Mutations in a minibinder against a bacterial FeoA family protein

The target is a bacterial FeoA family protein, or possibly one domain of it: MKSCTLYTASRKKRCILESIPDEKLLQSLGIRSGVELSIVSRQPFGGPVTIKLGDRCLAISKSIAEQISIREVG

The starting design is a 78-residue minibinder: SPEEEDYEIEFLYYDKNGKKLGVRKERIRARLSELLSEFSKYIDLPNVPKETKLVLAKIRGKKDEVEVIIPAKLVKNN

Here is the predicted structure of the unmutated complex.
Amino acid sequence: MKSCTLYTASRKKRCILESIPDEKLLQSLGIRSGVELSIVSRQPFGGPVTIKLGDRCLAISKSIAEQISIREVG
Amino acid sequence: SPEEEDYEIEFLYYDKNGKKLGVRKERIRARLSELLSEFSKYIDLPNVPKETKLVLAKIRGKKDEVEVIIPAKLVKNN
């Protein structure tokens, strides 16, 4: 079984963050291992992935999203 | 105008340890999808602190509130 990245995650599923790059920096923004998120949308042609994390909507570039490991739940 | 809207944008600058280095506020009339695309590829910002590793763009409109995570390498005038 291969790890799933935030960039490849299925839309409509809730996800749990497993690992992130530059953990201190992203953690200070609330993006850390163990948090639940969902995929809202993905712009085509290598565009950003928009996620919902709590009450926040975050747009994350492809390069960063490819470095974030997640586990799909539900 | 269903596509263009007035947005207030806060650009927050963070160093590699997550320390907030400063903020810049802007107003722009644009489509949200254009802002998300532009801020995720390449952004020209004045007076970005030298130690900046990441810029968080908080975009607030009448019906929308979205944050964009921008690595410093995408900022032109850093």

Nothing here is measured experimentally; structures and binding effects alike are computational predictions.

The binder's fifth strand pairs with a target strand. Binder Glu67 makes backbone hydrogen bonds with target Cys57 and Ala59, and binder Ile69 with target Ala59. Alongside them, binder Val66, Val68 and Pro71 rest on target Cys57, Ala59 and Ile64, respectively. Binder Tyr14, Lys53 and Leu54 cover the target helix carrying Leu25 and Leu29, while Ser40 in the binder's helix meets target Pro48. Each mutant is made from the best design so far, called the parent sequence.

The first mutant is L54F/K63R/V68H. Binder Leu54 lies against target Leu25 and Leu29, Val68 against target Ala59, and loop residue Lys63 has no lasting contact. The result is a large predicted loss, with no reliable placement on the target. A polar histidine may suit the surface at target Ala59 poorly, but the three effects cannot be separated.

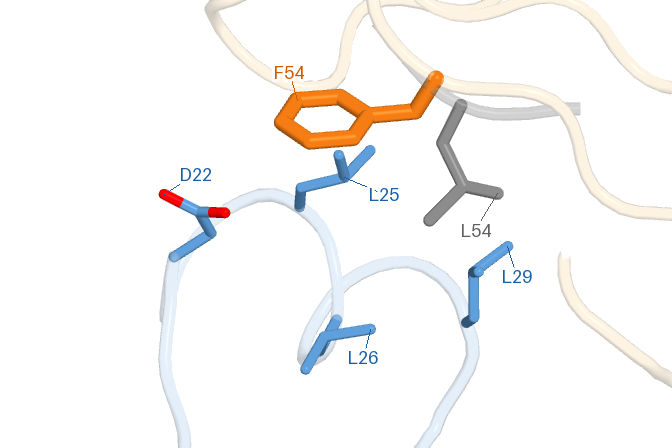
L54F overlaid on the parent's pose near target Leu25, Leu26 and Leu29, with the old side chain gray, the new one orange and target residues blue. In every panel, a dashed line is a polar contact in that particular model; a bond that most other predictions lack is treated as absent in the text.

E67F/I69L changes both binder residues that hydrogen-bond to the target strand. Glu67 also forms a salt bridge with target Arg56 and touches target Leu58, while Ile69 touches target Ile60. A large predicted loss follows, and the binding mode becomes uncertain. Removing the charge pair while changing the branching at binder position 69 may unsettle the pairing.

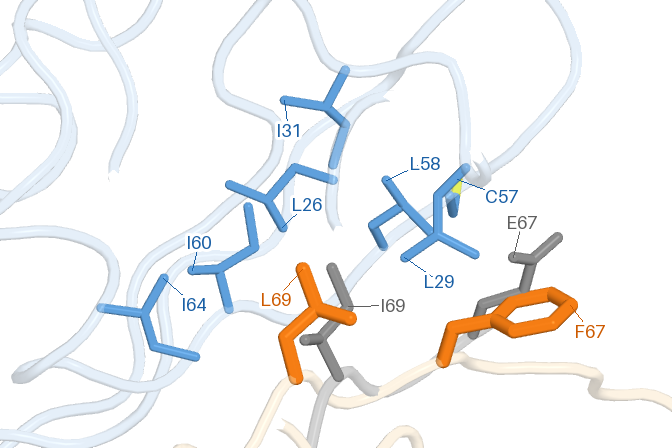
E67F/I69L with target Leu26, Leu29, Cys57, Leu58 and Ile60.

In N17D/V66Y/V68Y, binder Asn17 is a loop residue grazing target Lys24, and the two valines sit on target Cys57 and Ala59. This mutant shows a large predicted loss and has no dependable pose. Two tyrosines, each bulky and tipped with a hydroxyl, may be more than this face of the strand can accommodate.

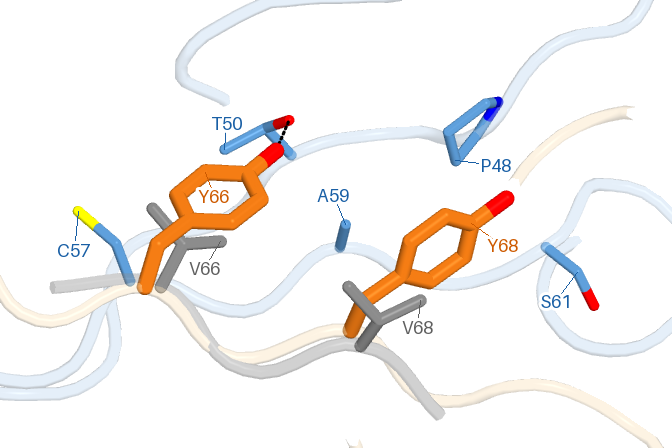
V66Y/V68Y with target Pro48, Thr50, Cys57, Ala59 and Ser61.

S33E/L36F/E67N alters the binder's helix and pairing strand. Ser33 and Leu36 brush target Gln43, Leu36 also skims target Pro48, Thr50 and Ala59, and Glu67 pairs with target Arg56. The predicted loss is large, leaving no clear complex to inspect. Asparagine cannot keep the salt bridge and generally favors strands less, though the helix mutations could also contribute.

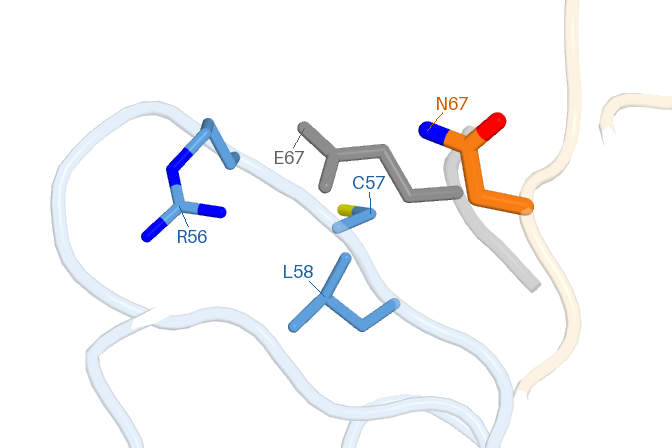
E67N with target Arg56, Cys57 and Leu58.

K53R/V68F replaces binder Lys53, which leans on target Leu25 from the fourth strand, and Val68, which touches target Ala59. It gives a predicted gain and becomes the parent sequence. Binder Arg53 forms a salt bridge with target Glu23, and Phe68 spreads over target Pro48, Ala59 and Ser61. Either the charge pair or the broader nonpolar cover could explain the gain. Nearby, binder Leu56 takes over target Leu29 from binder Tyr14 and Leu54. Binder Leu36 and Leu54 pick up target Gln43 and Glu23, respectively, and binder Ser40 leaves target Pro48.

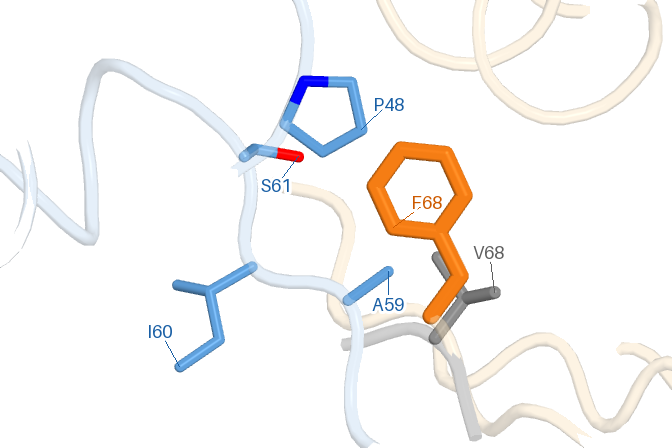
V68F with target Pro48, Ala59, Ile60 and Ser61.

Next comes S33T/R53Y/I70Y. Binder Arg53 holds target Glu23, whereas Ser33 only skims target Gln43, and Ile70 target Ser61 and Ile64. The outcome is a large predicted loss without a trustworthy pose. Tyrosine cannot supply the positive charge facing target Glu23, and a ring at binder position 70 may crowd the interface edge.

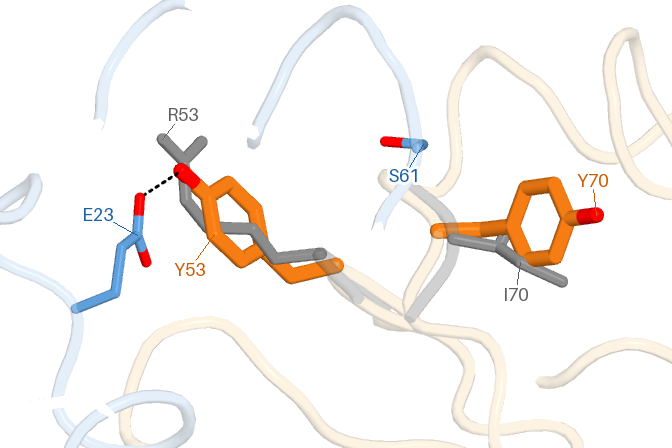
R53Y/I70Y with target Glu23 and Ser61.

L56A/F68Q/L74Q acts on binder Leu56, which touches target Leu29, Phe68, which covers target Pro48, Ala59 and Ser61, and Leu74, in a loop grazing target Ser61. It brings a large predicted loss, and the binder shifts. Binder Ala56 has no stable contact, Gln68 keeps only target Ala59, and Gln74 remains peripheral. The salt bridge to target Glu23 also goes, as does packing on target Gln43. The two larger nonpolar side chains at binder positions 56 and 68 probably help hold the pose.

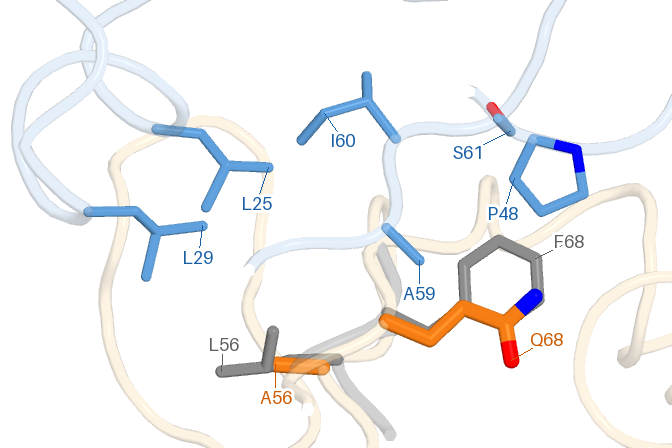
L56A/F68Q with target Leu25, Leu29, Pro48, Ala59 and Ser61.

In L56I/E67F/P71I, binder Leu56 starts on target Leu29 and Pro71 on target Ser61 and Ile64. Binder Glu67 bonds to the target strand and touches target Leu58, though in this parent it lacks the salt bridge. A large loss is predicted, with the placement unresolved. The isoleucines branch close to the backbone and may fit poorly, and the phenylalanine's share is unknown.

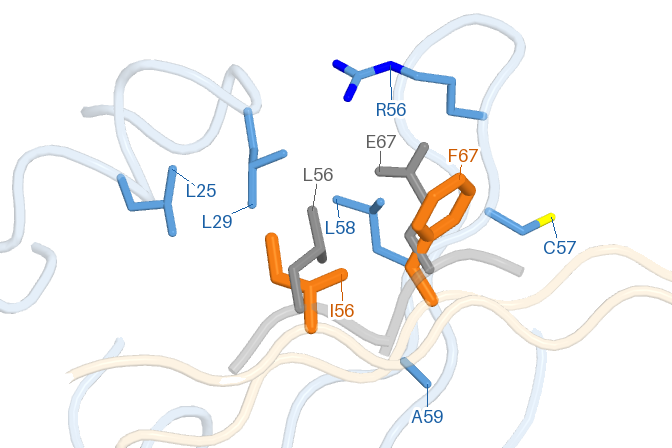
L56I/E67F with target Leu25, Leu29, Arg56 and Leu58.

R53F/E67K exchanges the binder arginine paired with target Glu23 and the binder glutamate lying on target Leu58. This produces a large predicted loss and no convincing pose. Electrostatics offer a plausible reason, since target Glu23 loses its partner while a positive lysine arrives near target Arg56.

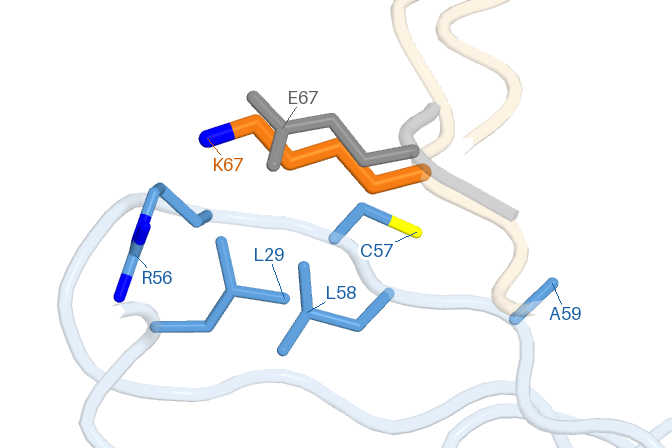
E67K overlaid on the parent's pose near target Leu29, Arg56 and Leu58.

E67L/F68W/I69Y rewrites the middle of the binder's pairing strand. Glu67 bonds to target Cys57 and Ala59, and Phe68 covers the patch around target Pro48. Binder Ile69 now touches target Leu26 and Leu29 and hydrogen-bonds to target Ala59 and Ser61. The mutant registers a large predicted loss and cannot be placed reliably. Enlarging neighboring side chains, which point to opposite faces of the strand, may hold the backbones apart.

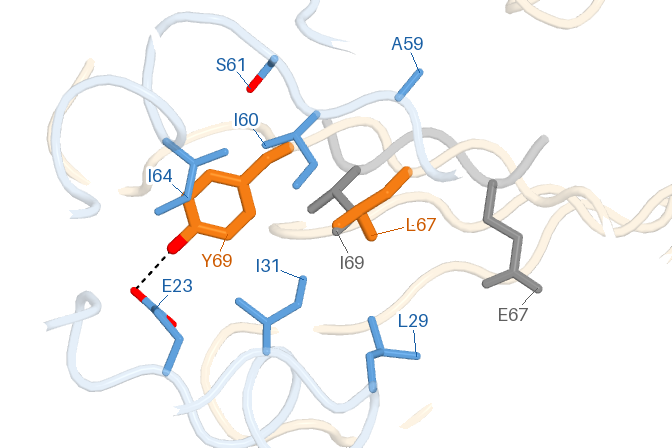
E67L/I69Y with target Leu29, Ala59, Ile60, Ser61 and Ile64.

E67G/I69S again changes binder Glu67, on target Leu58, and Ile69, against target Leu26 and Leu29. Here too the predicted loss is large and the pose undetermined. Glycine tends to loosen a strand and serine offers little to a pair of leucines, so both rigidity and packing may suffer.

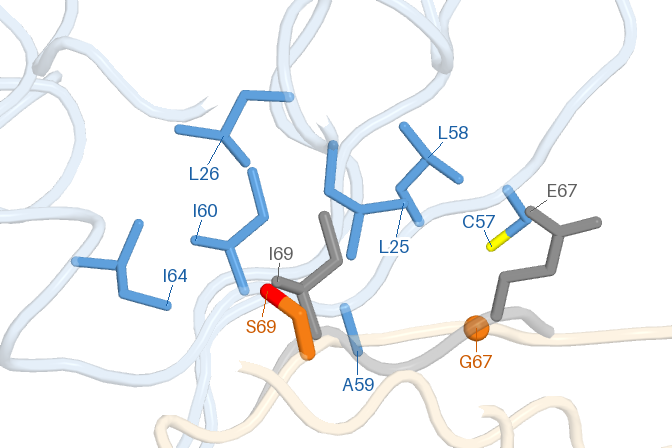
E67G/I69S overlaid on the parent's pose near target Leu26, Cys57, Leu58 and Ile60.

In E8D/N17D/E67Y, binder Glu8 on the first strand has no regular target contact, Asn17 grazes target Lys24, and Glu67 lies along target Cys57 to Ala59. The result is a predicted gain, and all three mutations enter the parent sequence. Binder Tyr67 keeps the backbone bonds and lies against target Leu29, Arg56 and Leu58, while binder Val66 lets go of target Leu58. The aspartates add no contacts, so the ring is the likeliest contributor, although it is not tested alone. The earlier Phe67 mutants carry other mutations, so they do not show that the hydroxyl is needed.

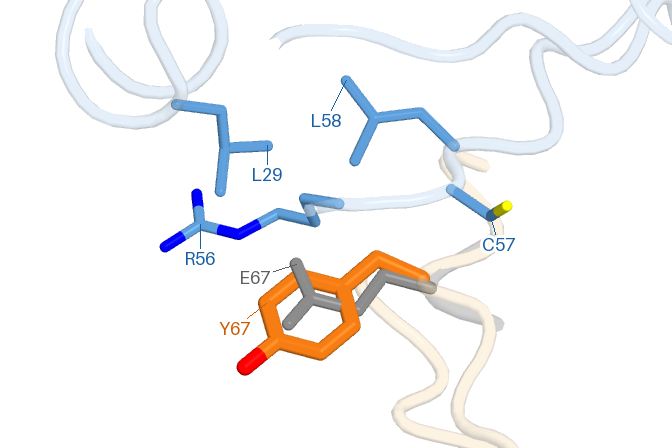
E67Y with target Leu29, Arg56, Cys57 and Leu58.

S37Q/L54F/I69P follows. Binder Ser37, in the helix, has no persistent contact, Leu54 touches target Glu23 and Leu25, and Ile69 meets target Leu26 and Leu29 while bonding to target Ala59 and Ser61. A predicted gain makes this the new parent sequence. Binder Phe54 keeps the leucine's contacts and adds target Leu26 and Ile64, and Gln37 brushes target Gln43 and the loop after it. Binder Pro69, which has no amide hydrogen, gives up the backbone bonds but nestles against target Leu26, Leu29 and Ile60. Binder Ser40 regains target Pro48 and Val66 adds target Leu58 and Ala59, while some packing elsewhere lapses. Better filling of the hydrophobic patch may outweigh the lost bonds. L54F also appears in the first mutant, so that loss probably reflects its companions or its different parent.

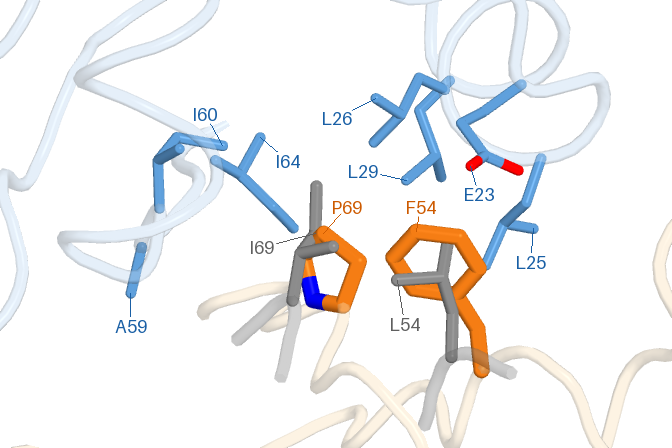
L54F/I69P with target Glu23, Leu25, Leu26, Leu29, Ile60 and Ile64.

R53K/Y67P changes binder Arg53, the partner of target Glu23, and Tyr67, which rests on target Arg56 and bonds to target Cys57 and Ala59. There is a large predicted loss, with no well-defined complex. Lysine keeps the charge, so suspicion falls on proline, which removes both the ring and a backbone hydrogen bond donor. With the bonds at binder position 69 already gone, those at 67 may be hard to spare.

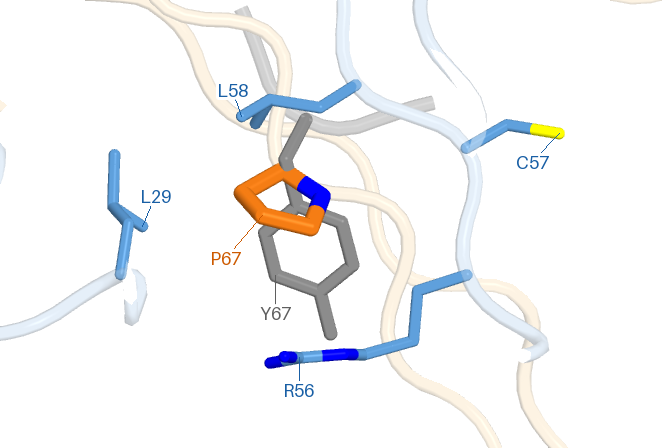
Y67P with target Leu29, Arg56, Cys57 and Leu58.

In Y14V/V66W/F68D, binder Tyr14 touches target Leu25, Val66 runs along target Cys57 to Ala59, and Phe68 covers target Pro48, Ala59 and Ser61. The mutations cause a large predicted loss and leave the pose in doubt. Aspartate would put a charge on a mostly nonpolar patch, though the smaller valine and bulkier tryptophan may also matter.

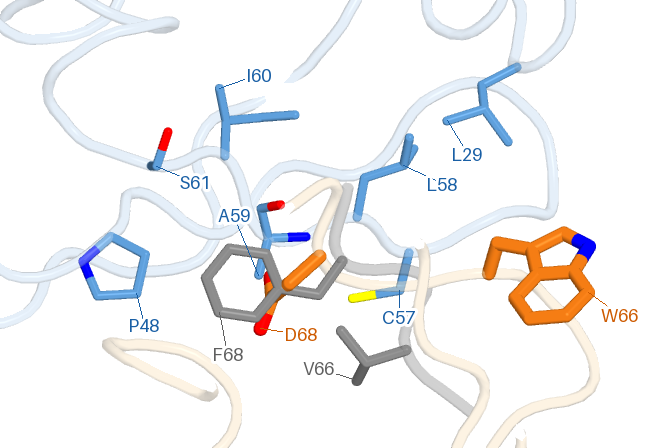
V66W/F68D overlaid on the parent's pose near target Pro48, Cys57, Leu58, Ala59 and Ser61.

L36K/L56N/K73R involves binder Leu36, lightly touching the target sheet around Pro48, Leu56, resting on target Leu29, and Lys73, in a loop skimming target Ser63. The prediction is a large loss, and no settled binding mode emerges. A polar asparagine is probably a poor partner for target Leu29, and lysine at binder position 36 may disturb the helix's packing.

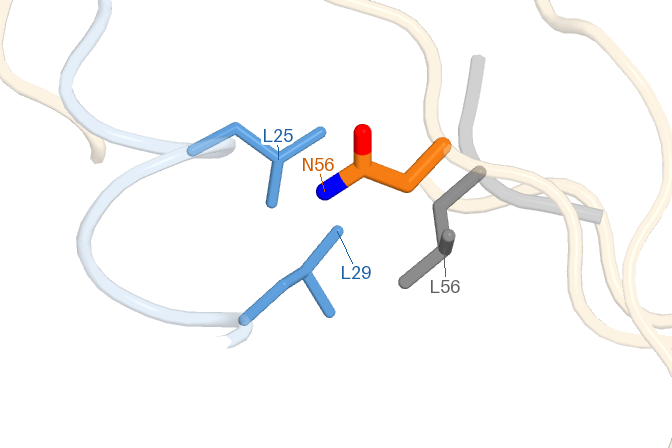
L56N overlaid on the parent's pose near target Leu25 and Leu29.

The best design carries E8D/N17D/S37Q/K53R/L54F/E67Y/V68F/I69P, with a large predicted gain over the start and a confidently modelled interface. Its sequence is: SPEEEDYDIEFLYYDKDGKKLGVRKERIRARLSELLQEFSKYIDLPNVPKETRFVLAKIRGKKDEVYFPIPAKLVKNN

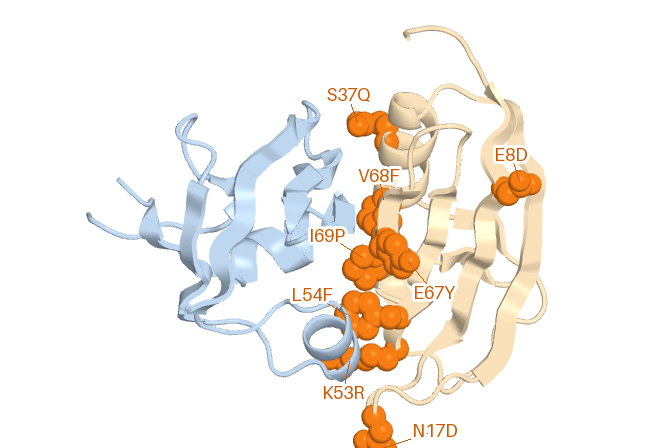
The final complex, with the target pale blue, the binder pale orange and side chains that differ from the start as orange spheres.

The predictions favor a binder that pairs a strand with target Cys57 and Ala59 and surrounds that pairing with nonpolar packing. Binder position 67 supplies the backbone bonds, preferably as a tyrosine lying on target Arg56. Beside it, the favored residues are a compact valine at 66, phenylalanine at 68 over target Pro48 and Ala59, and proline at 69 against target Leu26, Leu29 and Ile60. Binder Tyr14, Phe54, Leu56 and Pro71 complete the cover of the target's helical leucines and Ile64, while binder Arg53 offers a positive charge to target Glu23.

The predictions disfavor mutants with polar residues at binder positions 56 or 68, alanine at 56, large rings at 53 or 66, serine or tyrosine at 69, or glycine, proline or lysine at 67. Every mutant combines several mutations, so these preferences are inferences from combinations and may depend on the surrounding sequence.